# A minibinder against a protein-tyrosine-phosphatase

The target was a protein-tyrosine-phosphatase from unclassified Elusimicrobiota.

Target sequence: MKKILFLCTGNTCRSVLAHYYASGLAADGKLPLKFASAGLEARKDISQPEIVAALLAKEGVKNFNHVPVPMTGKLVKSSDLILAMTSRQKDALIARYPRAAKKTRVLAEYAGFGNGDIADPYGRDDFFYFEVFKLIKSAVNAALEKLKKK

Starting minibinder: MKKELEAALDALEPYFKYLKKNSKGDLEDVYDSMIVFIQVLRIKAEKGKYKNVAKKIDFKELEKIEEKYKDKSSEELYKAFVEYLEKVVNQ

Predicted complex (target, then binder):
Amino acid sequence: MKKILFLCTGNTCRSVLAHYYASGLAADGKLPLKFASAGLEARKDISQPEIVAALLAKEGVKNFNHVPVPMTGKLVKSSDLILAMTSRQKDALIARYPRAAKKTRVLAEYAGFGNGDIADPYGRDDFFYFEVFKLIKSAVNAALEKLKKK
Amino acid sequence: MKKELEAALDALEPYFKYLKKNSKGDLEDVYDSMIVFIQVLRIKAEKGKYKNVAKKIDFKELEKIEEKYKDKSSEELYKAFVEYLEKVVNQ
Repeated sequence: MKKILFLCTGNTCRSVLAHYYASGLAADGKLPLKFASAGLEARKDISQPEIVAALLAKEGVKNFNHVPVPMTGKLVKSSDLILAMTSRQKDALIARYPRAAKKTRVLAEYAGFGNGDIADPYGRDDFFYFEVFKLIKSAVNAALEKLKKK
Repeated sequence: MKKELEAALDALEPYFKYLKKNSKGDLEDVYDSMIVFIQVLRIKAEKGKYKNVAKKIDFKELEKIEEKYKDKSSEELYKAFVEYLEKVVNQ
């Protein structure tokens, strides 16, 4: 079973949205994939904004409860593929854990959308979170199709 | 959550679902984002963020917002709806 880890900075929004959306798709399609998420600067005492739970609930992810997970070398080792939201996050991960280099990609690039970073919605209104989640859903859909062929 | 606030949110949801169903493109996205916003209000209400009883929803005011902002950007229309709904549910 292939283990896919979504990475952002805080593990409070972008990587959480990708993680739980992908998990729902994989469960529905009975795909042999497991998902996790972590943050380069995650803090366990920080909760997600309400908009994150609302977006996931609309996709059928009920009773959502997530504690931010700090990124570690153990998580790098246990993951088969790491999908960062931005190229800066990918580069920072590799600088911290050089062994991540062969298994880390930028989500939008892996999905075939070109050199697209997924913007940080922090400090923006909920409409921007909604727009960012549209991009995440499209990228995750394409990534799962790519993973199904392998 | 107070029963009056819950009833107001329950009335708003089908209104925006109807508008979404009858819209395409950017406008569909605005109405879809309003359905999400209603869920944000439910979550905040469950956490005790609103203390006042919600006022009666005036759907004629919502229709005026639709017409007034229909040719504006998606963000402007969204903000206009949010501004009205925030007034209804609490300051």

Every statement about binding rests on a prediction of the interface, so structures and outcomes alike were computed rather than measured.

## Helices 2 and 4 of the binder

Introduced into the binder, alanine 45 to valine compromised the predicted affinity. Ala45, in helix 2, had made no consistent contact with the target, yet the variant could not be placed reliably against it. The branched side chain may have disturbed the binder's own helix, but the contacts offered no explanation. The starting sequence remained the working design.

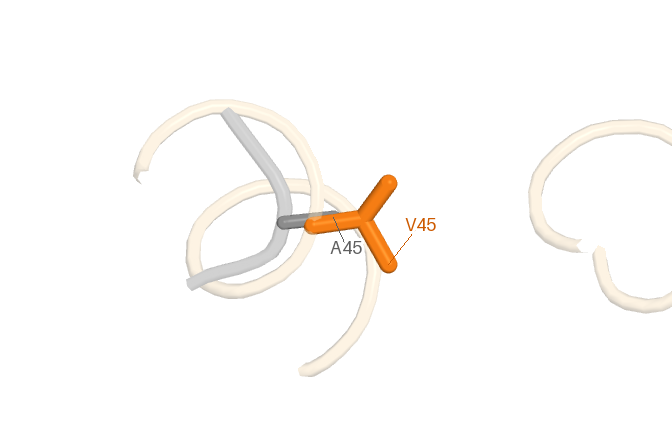
Alanine 45 to valine, with the old side chain in gray and the new in orange; target residues, blue in these close-ups, were too distant to be drawn. Each close-up shows one of several predicted models, with close polar atoms joined by dashes; the text goes by what most predictions agree on, which may be fewer bonds.

The serine 74 to asparagine variant had much the same predicted affinity as the working design. Ser74, in helix 4, rested against the target's Phe127, whereas asparagine only grazed the ring. Neither small polar residue seemed to draw much from this aromatic neighbor, and serine was retained.

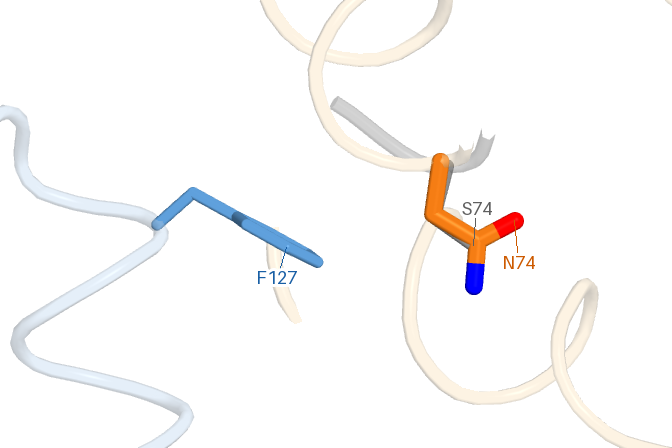
Serine 74 to asparagine, beside the target's Phe127.

When aspartate 29 to leucine, aspartate 32 to valine and valine 40 to tyrosine were introduced together, the computed verdict was impairment, and no dependable binding mode emerged. The binder's Asp29 and Asp32 had formed salt bridges with the target's Lys134 and Lys58, respectively, and Val40 had met the target's Glu50 and Ile51. Lost charge pairing or crowding by the tyrosine could each have been responsible. The set was discarded.

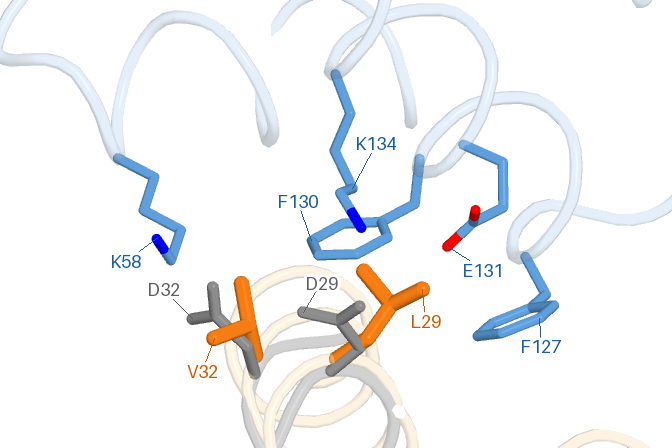
Aspartate 29 to leucine and aspartate 32 to valine, laid onto the earlier pose, with the target's Lys58, Phe130 and Lys134.

Set against the working design, the tyrosine 78 to histidine variant came out far ahead in modelled affinity. Both residues lay against the target's Phe127 from helix 4, so the contacts did not account for so large a gain. The smaller ring may have fitted more comfortably while preserving an aromatic interaction. His78 entered the working design.

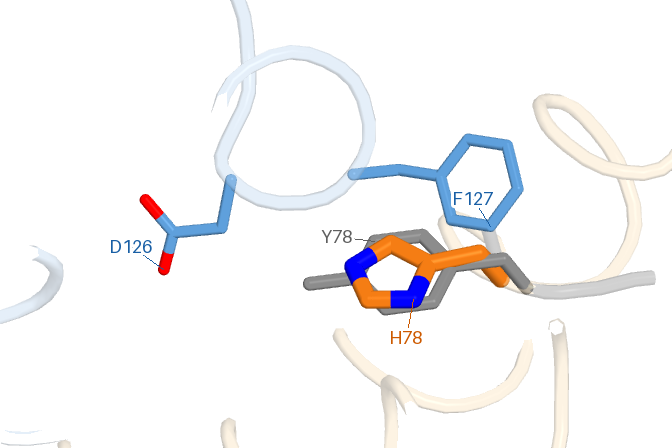
Tyrosine 78 to histidine, with the target's Asp126 and Phe127.

The binding prediction for valine 36 to alanine with lysine 47 to leucine was a large loss, and the variant's position on the target became uncertain. In helix 2, Val36 had nestled among the target's Ala54, Leu55, Lys58 and Phe130, while Lys47 had formed a salt bridge with the target's Glu50. Alanine probably underfilled that largely nonpolar patch, and leucine could not pair with an acid, but the two effects were not separated. Neither mutation was kept.

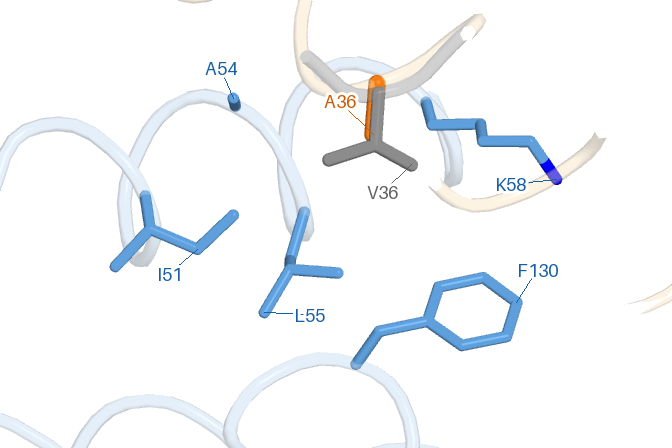
Valine 36 to alanine, laid onto the earlier pose, among the target's Ala54, Leu55, Lys58 and Phe130.

Placed in helix 4, glutamate 75 to threonine conserved the predicted affinity. Glu75 had lain against the target's Asp125, bringing like charges together. Threonine only brushed Asp125 and the neighboring Phe127, which the binder's Val30 now also reached. Removing the repulsion was apparently insufficient on its own, and the working design was unchanged.

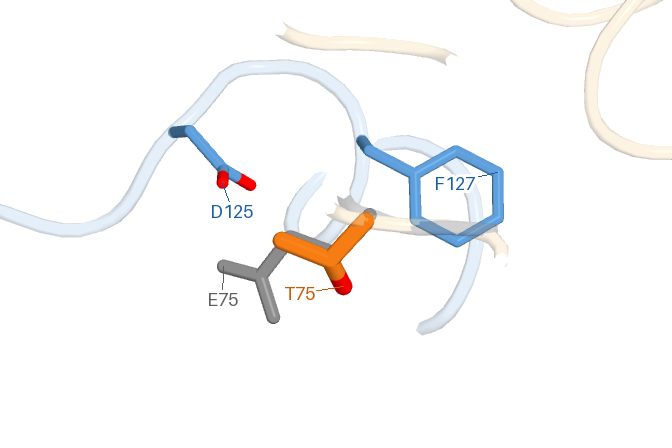
Glutamate 75 to threonine, near the target's Asp125 and Phe127.

## The target helix from Glu50 to Lys58

The glutamine 39 to tyrosine variant had a higher computed affinity than the working design. Gln39, in helix 2, had covered the target's Ala54 and Ala57; tyrosine kept both and extended to Lys58. The binder's Val40 also gained contact with the target's Ala54. A broad ring plausibly suited the shallow surface formed by alanine methyl groups and the hydrocarbon stem of lysine. Tyr39 was carried forward.

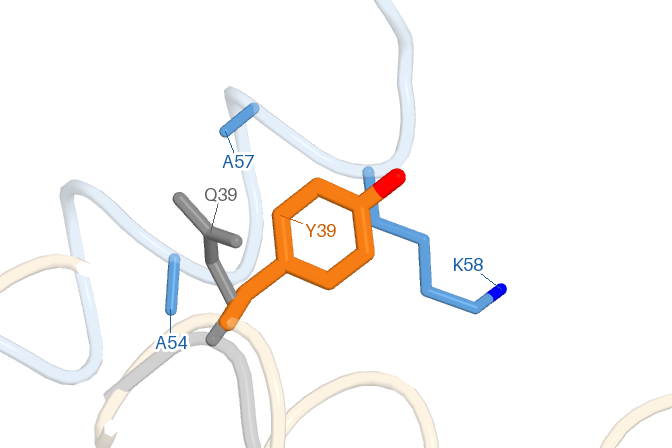
Glutamine 39 to tyrosine, with the target's Ala54, Ala57 and Lys58.

When valine 36 to threonine was introduced, the predicted verdict for binding was severe impairment. Threonine stayed against the target's Leu55 and hydrogen-bonded to Lys58, but gave up valine's packing with Ala54 and Phe130. The binder's Asp29 also left the target's Phe130. Around the target's Lys58, a new backbone hydrogen bond from the binder's Asp32 and the withdrawal of its like-charged Lys20 did not compensate. Because threonine is nearly the shape of valine, polarity was the likely cause, and Val36 stayed.

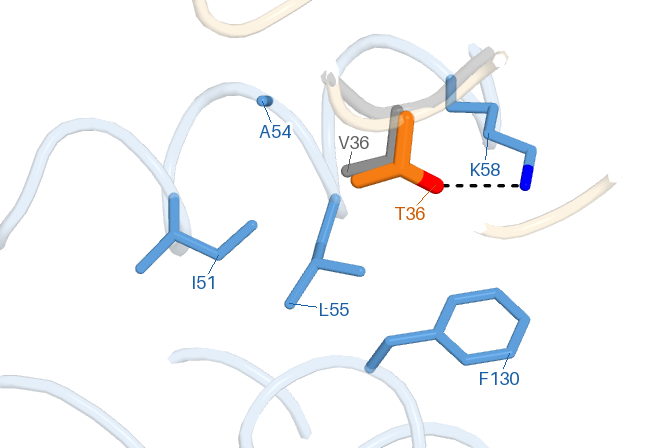
Valine 36 to threonine, among the target's Ala54, Leu55, Lys58 and Phe130.

In modelled affinity, the lysine 49 to glutamate variant came out behind the working design. The lysine, in a binder loop, had no lasting partner on the target, whereas glutamate brought a negative charge close to the target's Glu50. Contact between the binder's Asp29 and the target's Phe130 was also lost. Repulsion was a reasonable explanation, and the mutation was dropped.

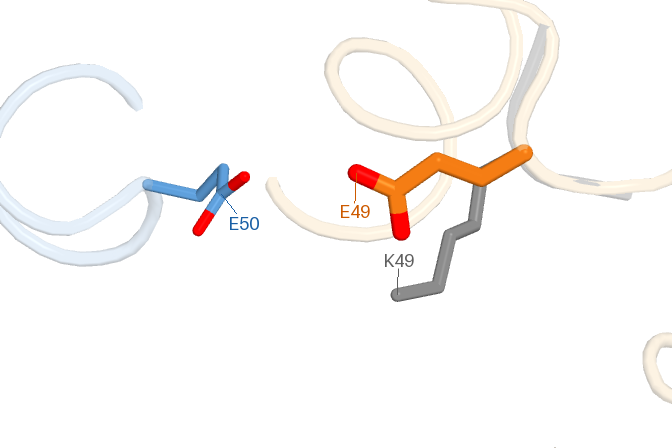
Lysine 49 to glutamate, near the target's Glu50.

The computed call for lysine 44 to leucine was a loss of binding. Both side chains reached from helix 2 to the target's Glu50, although in the variant the binder's Glu75 no longer touched the target's Phe127. Leucine thus preserved local contact while removing a positive charge beside an acid, which suggested that the charge mattered. The working design kept its lysine.

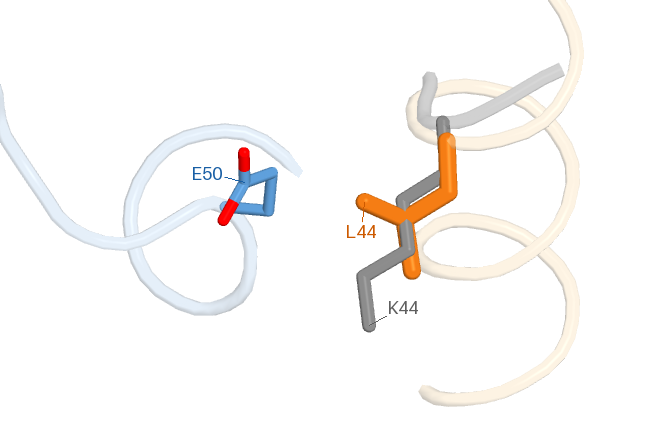
Lysine 44 to leucine, beside the target's Glu50.

## The acidic edges and the nonpolar center

Introduced together, lysine 44 to arginine, lysine 55 to methionine and glutamate 75 to serine improved the predicted affinity. Arg44 added a salt bridge to the existing contact with the target's Glu50, from which the binder's Ile43 drew away. Ser75 hydrogen-bonded to the target's Asp125, replacing a glutamate that had opposed that charge and touched the target's Phe127. Met55, in a binder loop, stayed clear of the target. Both new interactions suited acidic partners, but neither could be credited alone. All three mutations were adopted.

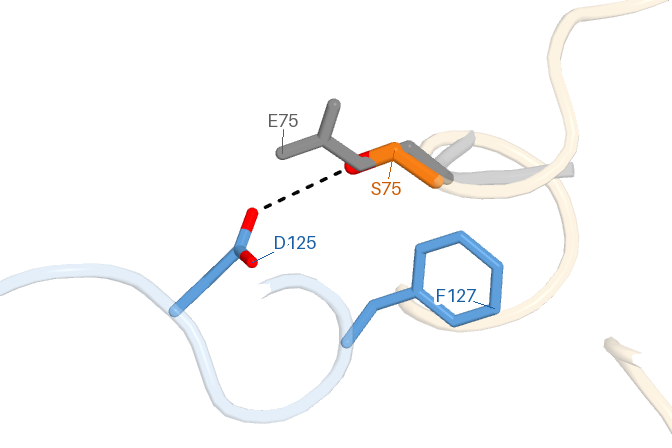
Glutamate 75 to serine, with the target's Asp125 and Phe127.

Compared with that of the working design, the expected affinity of the glutamate 6 to lysine variant was about the same. Neither residue engaged the target from this position in helix 1, which probably explained why even a reversal of charge was tolerated. Glu6 was left in place.

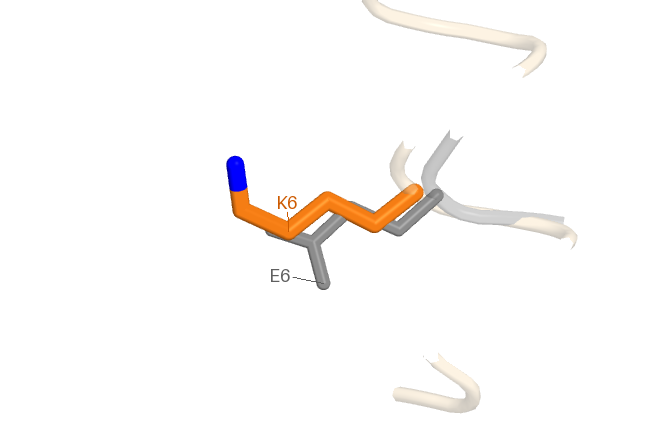
Glutamate 6 to lysine, with no target residue near enough to be drawn.

With aspartate 32 to asparagine, valine 36 to isoleucine and tyrosine 39 to serine, the computed verdict was severe impairment, and no convincing complex was obtained. All three original binder residues had converged on the target's Lys58. Asparagine removed the charge needed for the salt bridge, isoleucine added bulk at the nonpolar patch, and serine removed the ring over the target's Ala54 and Ala57. Any of these could have contributed, and none was retained.

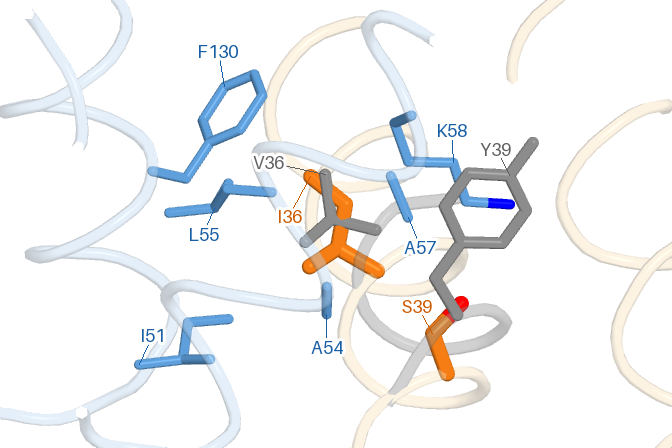
Valine 36 to isoleucine and tyrosine 39 to serine, with the target's Ala54, Leu55, Ala57, Lys58 and Phe130.

## The contact helices and their supporting residues

The variant combining isoleucine 38 to valine, alanine 54 to serine and leucine 62 to phenylalanine came out ahead of the working design in predicted affinity. These binder positions, in helix 2, a loop and helix 3, had no persistent target contact before or after. Elsewhere, the binder's Val40 exchanged the target's Ile51 for Glu50, and Ser75 reached the target's Phe127. Repacking within the binder may have adjusted its contact helices, although no single cause was isolated. The whole set was carried forward.

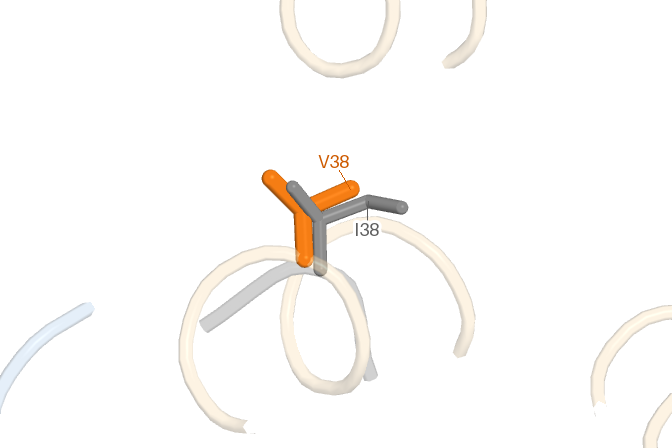
Isoleucine 38 to valine, with no target residue close enough to appear.

For serine 74 to tryptophan, the binding prediction was a loss. Tryptophan lay against the target's Phe127 as serine had, and the binder's Val30 gained contact with the same ring, so the contacts did not explain the decline. Since asparagine had been tolerated here, the much larger indole may have exceeded the available room. Ser74 was kept.

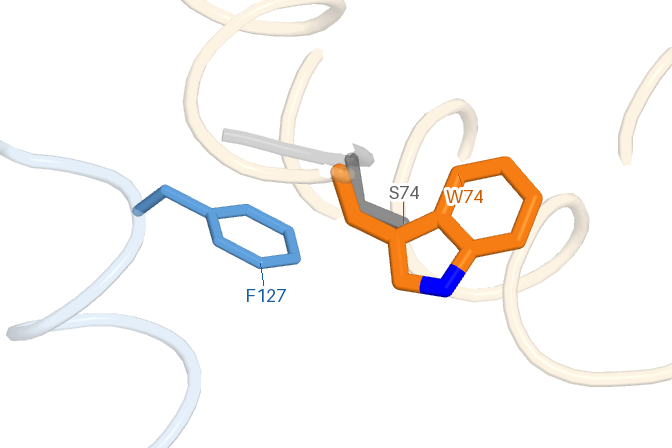
Serine 74 to tryptophan, beside the target's Phe127.

Introduced into helix 2, valine 40 to alanine left the modelled affinity essentially conserved. Valine had sat against the target's Glu50 and Ala54, which alanine scarcely reached, and the binder's Tyr39 also lost touch with the target's Ala54. The packing at position 40 therefore appeared to contribute little. The working design retained valine.

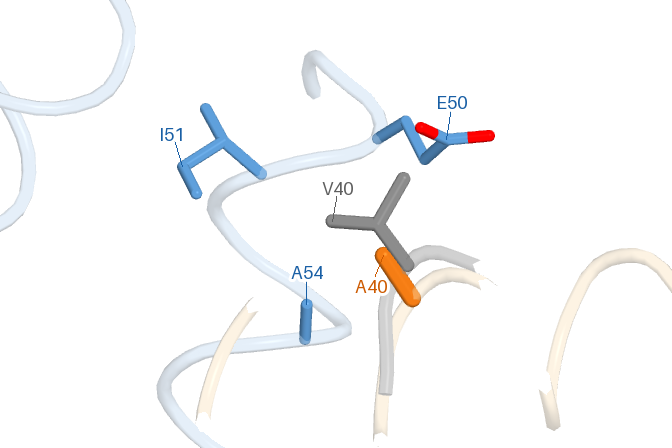
Valine 40 to alanine, with the target's Glu50, Ile51 and Ala54.

The variant carrying proline 14 to glutamate and methionine 34 to threonine had a higher predicted affinity than the working design. Neither position, in helices 1 and 2 respectively, engaged the target before or after, but the binder's His78 gained contact with the target's Asp126. Proline interrupts helical hydrogen bonding, so its removal may have steadied helix 1, though Thr34 could equally have been responsible. Both mutations joined the working design.

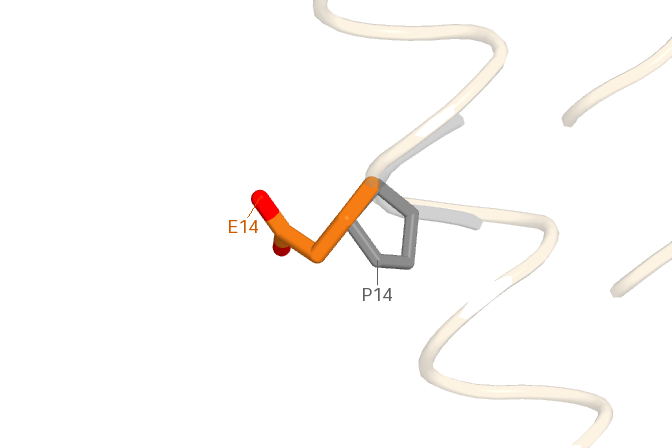
Proline 14 to glutamate, with no target residue within drawing distance.

When tyrosine 39 to phenylalanine, valine 40 to asparagine and isoleucine 43 to glutamate were combined, the predicted verdict was severe impairment, and the binder found no reliable orientation. Ile43 had covered the target's Ala53 and Ala54, so glutamate would have put a charge on a nonpolar surface near the target's Glu50. Asparagine likewise added polarity beside the target's Ala54, while phenylalanine kept the ring but lacked the hydroxyl. The charge was a plausible but unproven cause, and the variant was set aside.

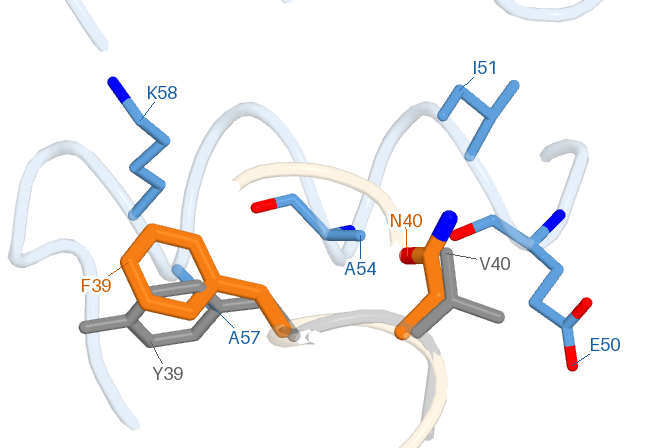
Tyrosine 39 to phenylalanine and valine 40 to asparagine, laid onto the earlier pose, with the target's Glu50, Ala54, Ala57 and Lys58.

## The interface as a whole

The best design was the one that had acquired Glu14 and Thr34, and it was predicted to bind far better than the starting sequence, through a confidently modelled interface.

Final minibinder: MKKELEAALDALEEYFKYLKKNSKGDLEDVYDSTIVFVYVLRIRAEKGKYKNVSMKIDFKEFEKIEEKYKDKSSSELHKAFVEYLEKVVNQ

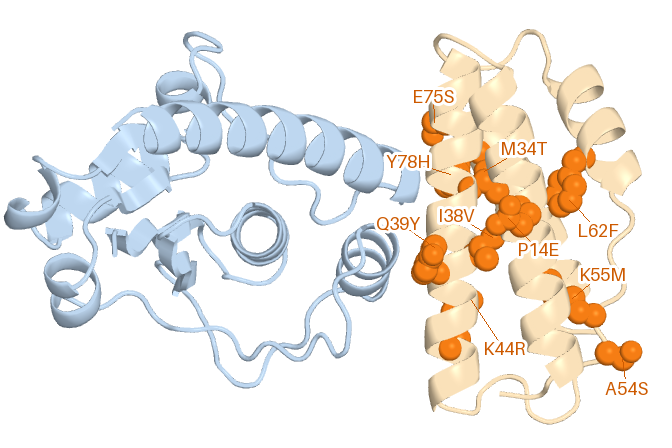
The final complex, with the target in pale blue, the binder in pale orange and the side chains that differ from the start as orange spheres.

The predictions favored a binder whose helix 2 presented a largely nonpolar face to the target's Ala53, Ala54, Leu55 and Ala57. That face comprised valine at position 36, tyrosine at 39 and, on weaker evidence, isoleucine at 43, with valine or alanine at 40. Complementary charges bordered it: the binder's Asp29, Asp32 and Arg44 paired with the target's Lys134, Lys58 and Glu50, respectively, although the aspartates were never changed singly. On helix 4, the predictions favored histidine at 78 against the target's Phe127, a small residue at 74 and, as part of a combined change, serine at 75 to hydrogen-bond with the target's Asp125.

The predictions disfavored polarity at binder position 36, leucine at 44, valine at 45, an acid at 49 and tryptophan at 74. Combinations that removed salt bridges or placed a charge on the nonpolar face also fared poorly. Positions without direct target contact still deserved attention, since two of the predicted gains arose entirely from them.